The target is a 6-pyruvoyl tetrahydropterin synthase/QueD family protein.

Target sequence: MKKYIEVKLDIEGLHHWPDCNLPHVDYLAHLHRHTFVINCRAEVSHGDRDIEFIDFKHKIKQYVAKTWYDPAYGCCNFGAMSCEMIAEDLFNYFGLCRCSVSEDGEFFGIIEA

Starting antibody Fv, numbered sequentially along each chain: VH: QVQLQQPGTDLVKPGASVKLSCKASGYTSKFNRLHWVKQRPGQGLEWIGNIFRSGAKTNQNEKFKNKATLTVDKSSSTAYMHLSSLTSEDSAVYYCAIMKINDNYWGQGTTLTVSS VL: DIVMTQSQKFMSTSVGDRVSVTCKASQNVGNDVAWYQQKPGQSPKALIYSNTYRASGVPDRFTGSGSGTDFTLTISDVQSEDLTEYFCEQDLTLSLTFGGGTKLEIK

Backbone model:
Amino acid sequence: MKKYIEVKLDIEGLHHWPDCNLPHVDYLAHLHRHTFVINCRAEVSHGDRDIEFIDFKHKIKQYVAKTWYDPAYGCCNFGAMSCEMIAEDLFNYFGLCRCSVSEDGEFFGIIEA
Amino acid sequence: QVQLQQPGTDLVKPGASVKLSCKASGYTSKFNRLHWVKQRPGQGLEWIGNIFRSGAKTNQNEKFKNKATLTVDKSSSTAYMHLSSLTSEDSAVYYCAIMKINDNYWGQGTTLTVSS
Amino acid sequence: DIVMTQSQKFMSTSVGDRVSVTCKASQNVGNDVAWYQQKPGQSPKALIYSNTYRASGVPDRFTGSGSGTDFTLTISDVQSEDLTEYFCEQDLTLSLTFGGGTKLEIK
Repeated sequence: MKKYIEVKLDIEGLHHWPDCNLPHVDYLAHLHRHTFVINCRAEVSHGDRDIEFIDFKHKIKQYVAKTWYDPAYGCCNFGAMSCEMIAEDLFNYFGLCRCSVSEDGEFFGIIEA
Repeated sequence: QVQLQQPGTDLVKPGASVKLSCKASGYTSKFNRLHWVKQRPGQGLEWIGNIFRSGAKTNQNEKFKNKATLTVDKSSSTAYMHLSSLTSEDSAVYYCAIMKINDNYWGQGTTLTVSS
Repeated sequence: DIVMTQSQKFMSTSVGDRVSVTCKASQNVGNDVAWYQQKPGQSPKALIYSNTYRASGVPDRFTGSGSGTDFTLTISDVQSEDLTEYFCEQDLTLSLTFGGGTKLEIK
């Protein structure tokens, strides 16, 4: 029987889509603010104490802040990274089995093993 | 397991530029973020910066802001570090690394010698 | 930048001994410290992450301890292959920073 833990974070951040050339959404080429909803699922290894819910969530939150927090904006600045790119980075860094990143809960980039 | 392949040596003249490469291969050959680290002979390790595979974000040590430029070729899973205006202080072993929360993967390092 | 200081560059020990390598951070880094081993002519190898967790395949004789600004790598029952160099590192903030290293030598 495989065991998993999953944590959810809501992160305020900025991003933009610099190659956006769709006329009705051309504002996406400039930085704009979202609530990024991040879900991370990890398999619990032998010994169950390698990853605890609170410690796991805290480490992900620290990593996100270390990597993307921008004091000039008072929030994370993901630059030109898409939700899928952000999800893929977290997936690989933490050795997750699933990671999803969403803008405002409306669009999801999903990485799954 | 991930493997990071770096050329073993490079010899360059002062004032020149060099482009060091780091190619990822193996189970997770499509790395998402790669770090560069400098080690001068008999000295400690110095973090230069990292770059995402997408090229969409770079983080860099301010000390190397005008020395090193990090780029990536997504199609070949190869990261590059361009070092400019080389001096003897740039002679070092340069490592690339993928850093995960509970383990790291390091290339074998490229020994750069800046000599006339 | 957070400065990581390993005050002893060399330490003498014998096979079978217990030895402690110390590292001091210039500010509180919580438990965000890693320890690396580097043998001559080789790349660094991760031993300890998050201060107290052993990386995969690392023997039980390696333990990390401390918190805040003062950190210790302890090697119990030193083996001949352990007579090499050790570095601490903080990963609380970018830039990542490393200690200057401590070489373990035979007494």

All structures and binding effects here are model predictions, and experiments might show something different.

## Candidate 1

The mutant carries VH p.Arg33Leu, VH p.Phe52Tyr and VL p.Asp91Tyr; predicted target binding is greatly diminished. In the starting design, VH Arg33 in CDR-H1 forms a salt bridge with target Asp89 and hydrogen-bonds to target Tyr63, neither of which a leucine side chain can do. VH Phe52 lies against target Thr67, Trp68, Met81 and Asp89, while VL Asp91 makes a backbone hydrogen bond with target Lys66. The mutant cannot be placed reliably, so its contacts are unknown.

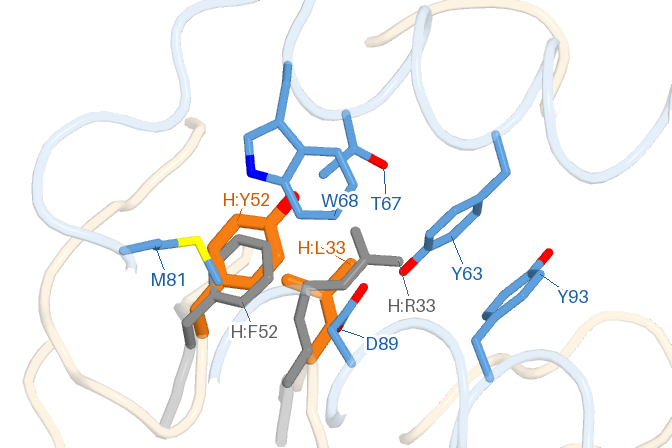
VH p.Phe52Tyr and p.Arg33Leu overlaid on the earlier pose near target Tyr63, Trp68 and Asp89, with old side chains gray, new ones orange and target residues blue. Dashes in these pictures mark polar contacts in a single prediction; the text follows the consensus of the predictions, so the two can differ.

## Candidate 2

What is modeled here is VH p.Arg33Lys, VH p.Asn59Ser and VL p.Thr93Trp, and the set appears to impair binding. Lysine keeps the charge but lacks arginine's branched hydrogen-bonding group. VH Asn59 and VL Thr93 only graze target Thr67 and Lys66, respectively. No dependable complex emerges, and any of the three could be responsible.

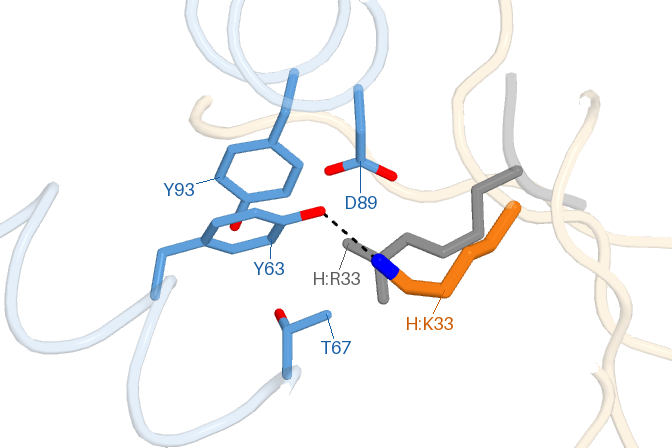
VH p.Arg33Lys with target Tyr63, Thr67 and Asp89.

## Candidate 3

If the binder undergoes VH p.Phe52Leu, its complex is predicted to form about as readily. The smaller CDR-H2 side chain only brushes target Met81 and Asp89, and the pose shifts. VH Ala56 leaves target Ala80 and Met81, but new hydrogen bonds join the VH Lys30 backbone to target Asn92 and VH Asn32 to target Tyr63. These may offset the lost packing. The starting design remains the incumbent.

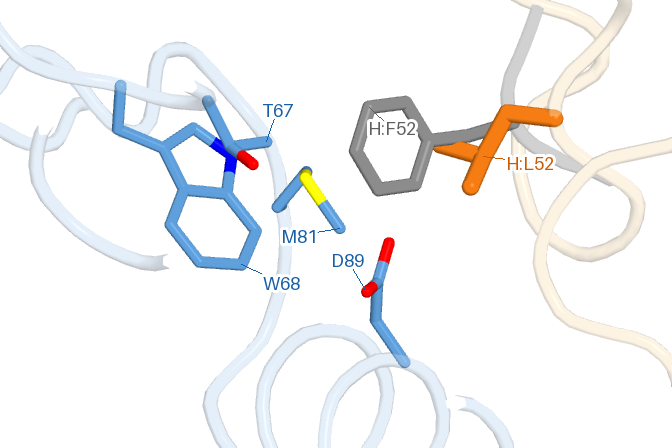
VH p.Phe52Leu with target Thr67, Trp68, Met81 and Asp89.

## Candidate 4

For the variant with VH p.Asn32His, VH p.Arg33Tyr and VL p.Asp91Tyr, the modeled interface binds much worse. The incumbent's VH Asn32 hydrogen-bonds to the backbone of target Glu88 and rests against target Asp89 and Asn92. Adjacent rings might crowd this patch, and tyrosine cannot maintain the salt bridge, but the pose is too uncertain to tell.

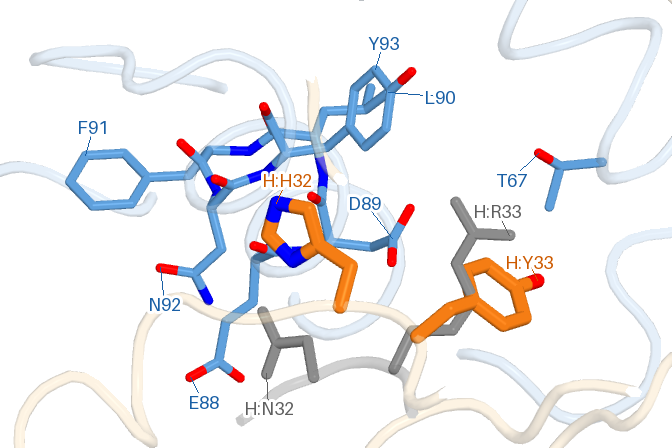
VH p.Asn32His and p.Arg33Tyr overlaid on the earlier pose near target Glu88, Asp89 and Asn92.

## Candidate 5

The mutant carries VL p.Ser50Asp, p.Tyr53Ser and p.Leu92Met; predicted binding is diminished. VL Ser50 in CDR-L2 hydrogen-bonds to target Lys59, while VL Tyr53 skims target Asp55 and VL Leu92 skims target Gln62 and Lys66. Aspartate could in principle pair with the lysine, but no trustworthy pose results, and the old contacts do not explain the decline.

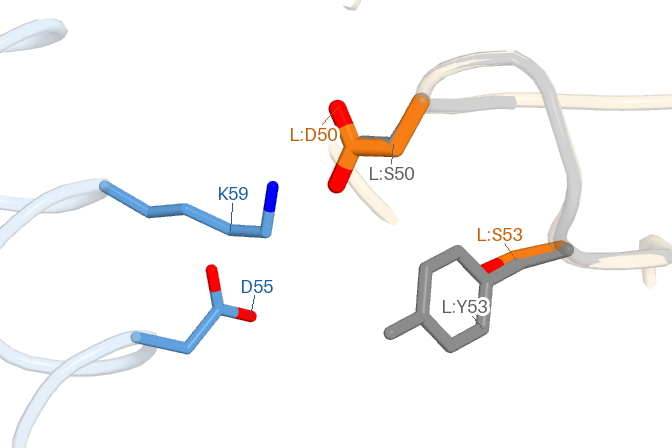
VL p.Ser50Asp and p.Tyr53Ser overlaid on the earlier pose near target Asp55 and Lys59.

## Candidate 6

This model combines VH p.Phe52Trp, VH p.Ile101Val and VL p.Ser50Val, and binding appears severely impaired. VH Ile101 in CDR-H3 nestles against target Lys59, Tyr93 and Phe94, with a backbone-to-backbone hydrogen bond to that tyrosine. Valine offers less surface there and, at VL 50, lacks serine's hydroxyl. Tryptophan adds bulk at VH 52. With the placement unresolved, these remain possible causes only.

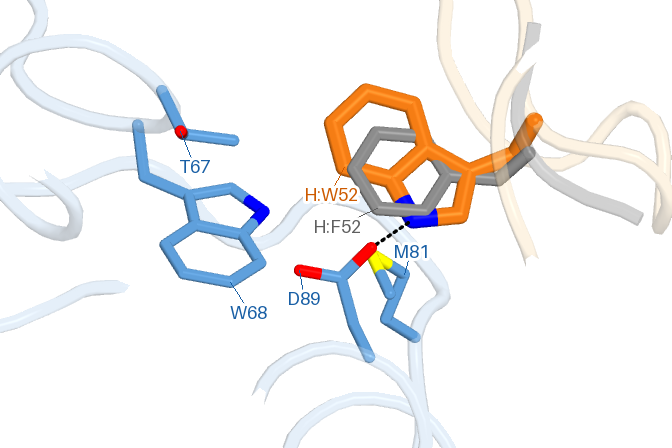
VH p.Phe52Trp with target Thr67, Trp68, Met81 and Asp89.

## Candidate 7

If the binder undergoes VH p.Met99Phe, its complex is expected to form less readily. This CDR-H3 methionine makes only glancing contact with target Tyr93, yet the variant has no reliable pose. A rigid ring may disturb the loop's own packing.

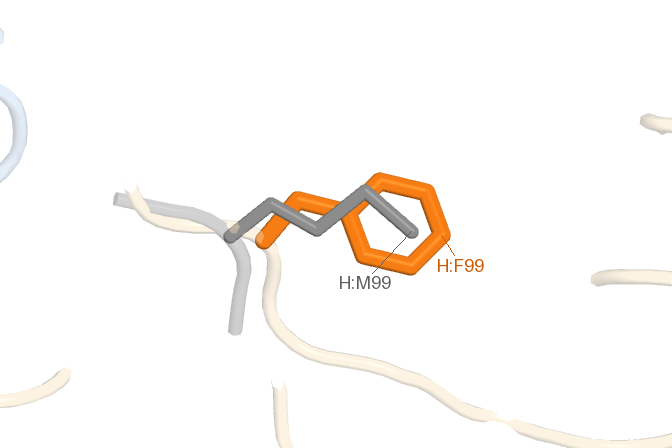
VH p.Met99Phe, with no target residue close enough to draw.

## Candidate 8

For the variant with VH p.Arg33Ile, VH p.Phe52Ser and VL p.Leu94Gln, the computed interface binds worse. The replacements remove the charge facing target Asp89, the ring beside target Met81, and the CDR-L3 leucine lying against target Lys66. Less nonpolar packing and a missing salt bridge are plausible costs, though the new arrangement is uncertain.

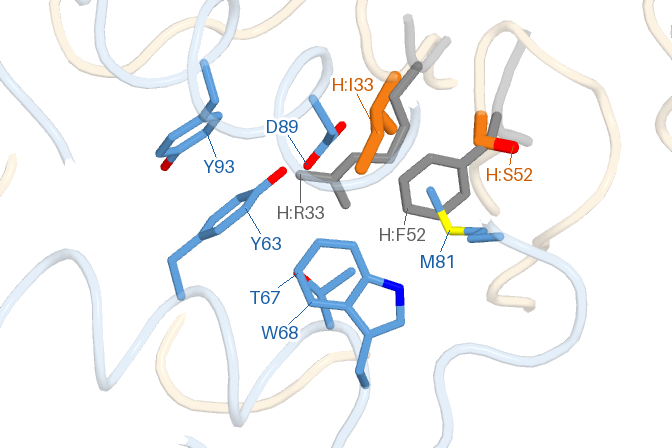
VH p.Arg33Ile and p.Phe52Ser overlaid on the earlier pose near target Tyr63, Met81 and Asp89.

## Candidate 9

The mutant carries VH p.Asn32Gln; predicted binding is greatly enhanced. Glutamine, one methylene longer, still packs against target Glu88 and Asn92 but gives up the backbone hydrogen bond and the contact with target Asp89.

Elsewhere, VL Asp32 gains a salt bridge with target Lys59, VH Asn59 hydrogen-bonds to the target Thr67 backbone, and VH Phe52 trades target Thr67 for Met85. VH Arg33 lets go of target Tyr63. The benefit therefore seems to come from better seating across both chains. This candidate becomes the incumbent.

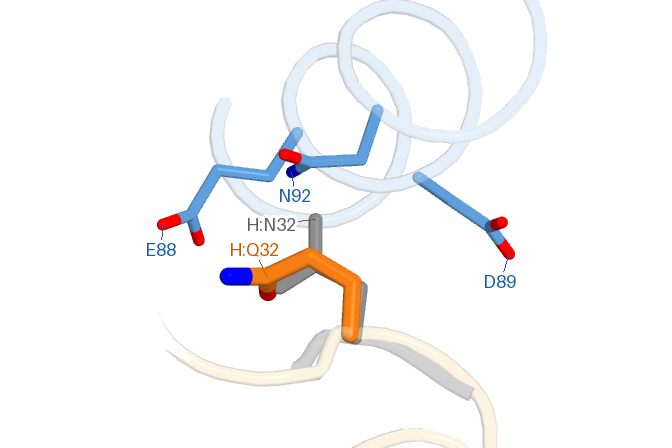
VH p.Asn32Gln with target Glu88, Asp89 and Asn92.

## Candidate 10

What is modeled next is VH p.Ala56Asp, VL p.Asp91Gln and VL p.Leu94Gly, and the combination appears to impair binding sharply. VH Ala56 sits against the target loop at Ala80 and Met81, sharing a backbone hydrogen bond with the former. A carboxylate may be poorly accommodated in that close, nonpolar spot, and both VL replacements alter residues touching target Lys66. No credible pose is available to separate these effects.

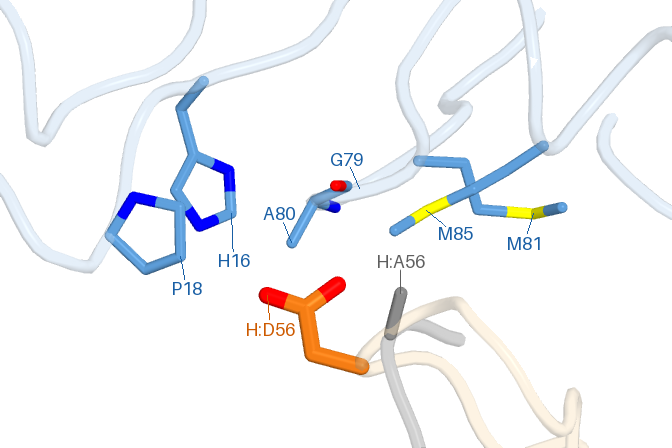
VH p.Ala56Asp overlaid on the earlier pose near target Gly79, Ala80 and Met81.

## Candidate 11

If the binder undergoes VH p.Ile101Val, VL p.Leu92Ile and VL p.Leu94Asp, its complex is predicted to form far less readily. Valine again shortens the side chain facing target Tyr93 and Phe94, and aspartate exchanges nonpolar packing on target Lys66 for a charge. Either could matter, as could the altered branching at VL 92, but the variant's contacts cannot be established.

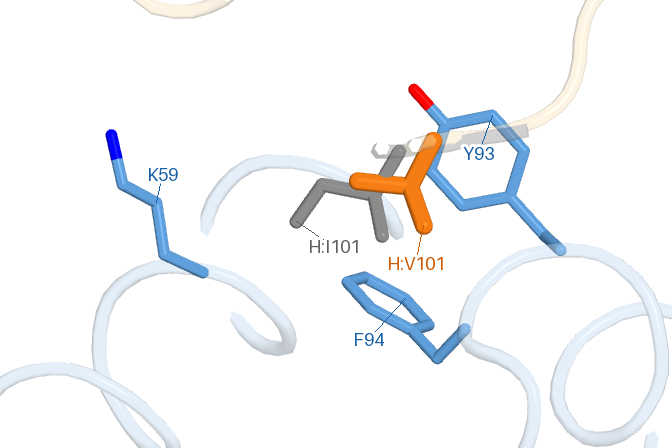
VH p.Ile101Val with target Lys59, Tyr93 and Phe94.

## Candidate 12

For the variant with VH p.Gly55Ala, p.Lys57Gln and p.Ile101Phe, the modeled interface binds better. VH Gln57 loses lysine's contact with target Phe78, keeps the packing on target Trp68 and Met81, and adds a hydrogen bond to that tryptophan. A neutral amide plausibly suits this largely nonpolar patch.

VH Phe101 retains isoleucine's contacts, and VH 55 makes no steady contact before or after. VH Arg33 now rests on target Thr67, and VL Asn31 hydrogen-bonds to target Lys59. Credit belongs to the set, and all three replacements pass into the new incumbent.

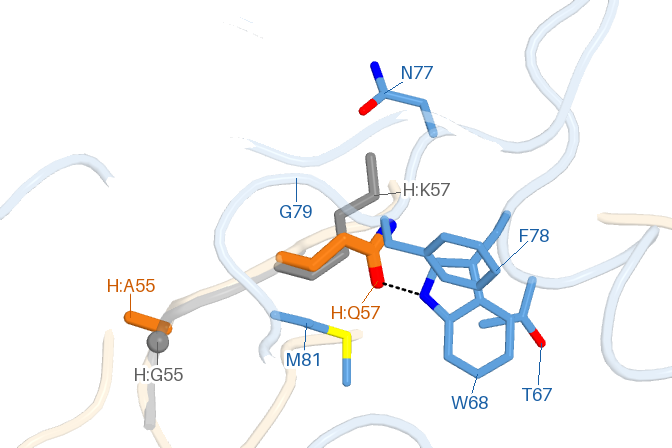
VH p.Lys57Gln and p.Gly55Ala with target Trp68, Phe78 and Met81.

## Candidate 13

The mutant carries VH p.Phe101Met; predicted binding is essentially preserved. Methionine loses target Lys59 but keeps the backbone hydrogen bond and the packing on target Tyr93 and Phe94, suggesting that a ring is unnecessary. VH Arg53 gains a salt bridge with target Glu88, while VH Arg33 leaves target Thr67. The incumbent stands.

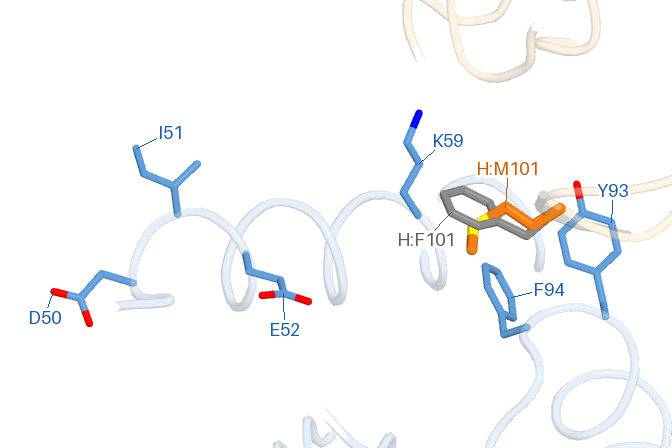
VH p.Phe101Met with target Lys59, Tyr93 and Phe94.

## Candidate 14

The replacement modeled here is VH p.Met99Leu, and it appears to leave binding about the same. Like methionine, leucine just grazes target Tyr93. Given the phenylalanine result, this position may accommodate aliphatic side chains more easily than a ring. Methionine stays.

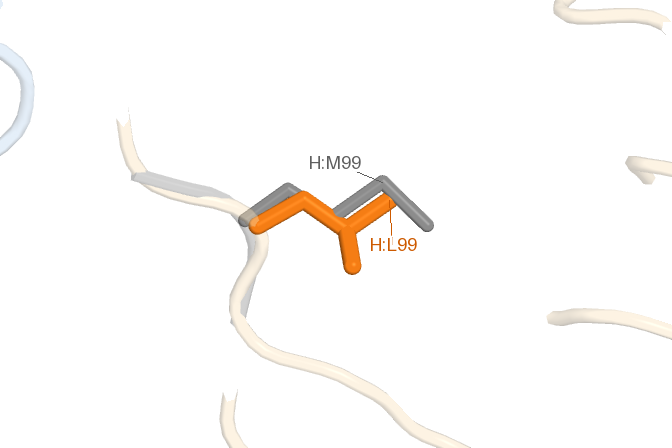
VH p.Met99Leu, with no target residue near enough to show.

## Candidate 15

If the binder undergoes VL p.Leu92Glu, its complex is expected to form about as readily. Glutamate turns faint contacts with target Gln62 and Lys66 into a hydrogen bond with the glutamine, while VH Arg33 loses target Thr67. The new bond may do little more than replace bonds to water. The incumbent is retained.

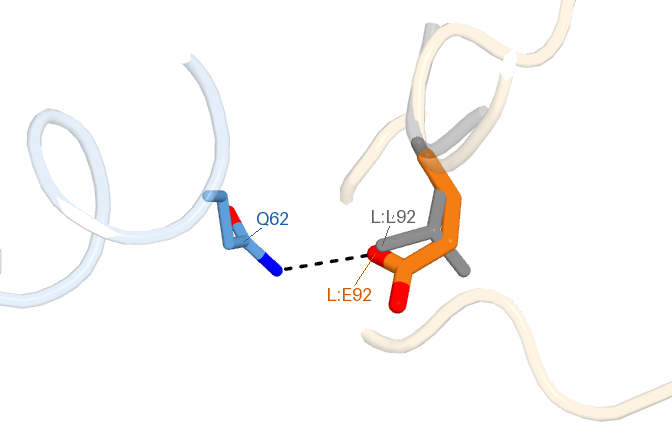
VL p.Leu92Glu with target Gln62.

## Candidate 16

For the VH p.Phe101Leu variant, the computed interface binds much as before. Leucine behaves like methionine, holding target Tyr93 and Phe94 and the backbone hydrogen bond while releasing target Lys59. VL Ser50 hydrogen-bonds to that lysine, perhaps compensating, and VH Arg33 loses target Thr67. Phenylalanine stays.

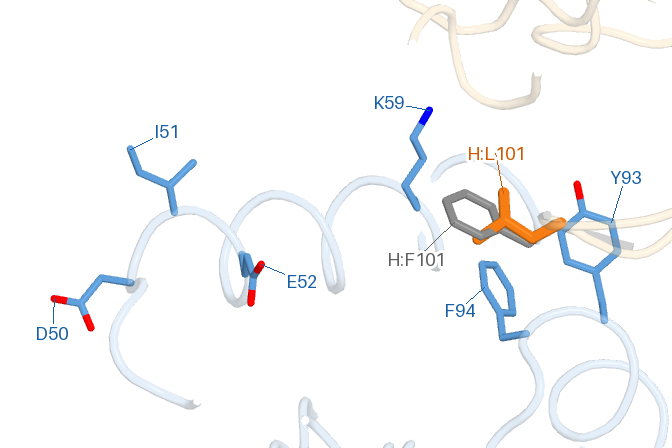
VH p.Phe101Leu with target Lys59, Tyr93 and Phe94.

## Candidate 17

The mutant carries VH p.Phe52Tyr; predicted binding is roughly preserved. The ring still lies against target Met81, Met85 and Asp89, and tyrosine adds hydrogen bonds to target Glu88 and the target Met85 backbone. VH Arg53 also pairs with target Glu88, while VH Arg33 leaves target Thr67. The cost of desolvating these polar groups may cancel their benefit. The incumbent is unchanged.

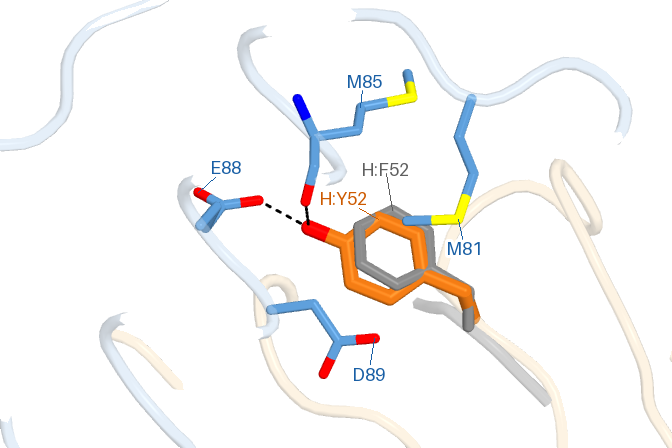
VH p.Phe52Tyr with target Met81, Met85, Glu88 and Asp89.

## The resulting design

Candidate 12 is the best overall, carrying VH p.Asn32Gln, p.Gly55Ala, p.Lys57Gln and p.Ile101Phe. Its interface is modeled with confidence, and it is predicted to bind far better than the starting design.

Final sequence: VH: QVQLQQPGTDLVKPGASVKLSCKASGYTSKFQRLHWVKQRPGQGLEWIGNIFRSAAQTNQNEKFKNKATLTVDKSSSTAYMHLSSLTSEDSAVYYCAIMKFNDNYWGQGTTLTVSS VL: DIVMTQSQKFMSTSVGDRVSVTCKASQNVGNDVAWYQQKPGQSPKALIYSNTYRASGVPDRFTGSGSGTDFTLTISDVQSEDLTEYFCEQDLTLSLTFGGGTKLEIK

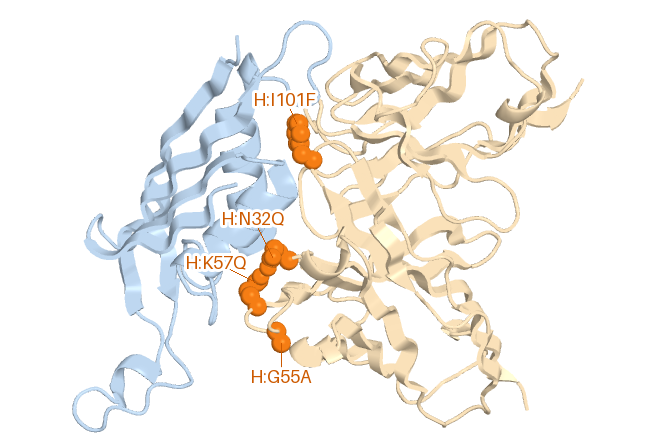
The whole final complex, with the target pale blue, the binder pale orange and side chains that differ from the start as orange spheres.

## What the target wants

The predictions favor a binder spanning the target's helical surface and the loop at Ala80 and Met81. Glutamine at VH 32, beside target Asn92, is the only replacement that gives a gain on its own. Arginine at VH 33 supplies the salt bridge to target Asp89. Every candidate replacing it fares worse, though each carries other changes.

In CDR-H2, the models favor a small VH Ala56 against the target loop, Gln57 bonded to target Trp68, and Asn59 bonded to the target Thr67 backbone. Phenylalanine or tyrosine at VH 52 covers target Met81 and Met85, and leucine is tolerated in the starting design. At VH 101, phenylalanine, methionine and leucine serve about equally against target Tyr93 and Phe94. On the other chain, VL Asn31 and Asp32 give target Lys59 polar and acidic partners, while VL Asp91 and Leu94 hold target Lys66.

The predictions argue against phenylalanine at VH 99. Valine at VH 101, aspartate at VH 56 and replacements of VL Asp91 or Leu94 also warrant caution, although they appear only in combinations. Extra hydrogen bonds from VH 52 or VL 92 bring no clear predicted gain, so a replacement is best judged by how the whole interface settles around it.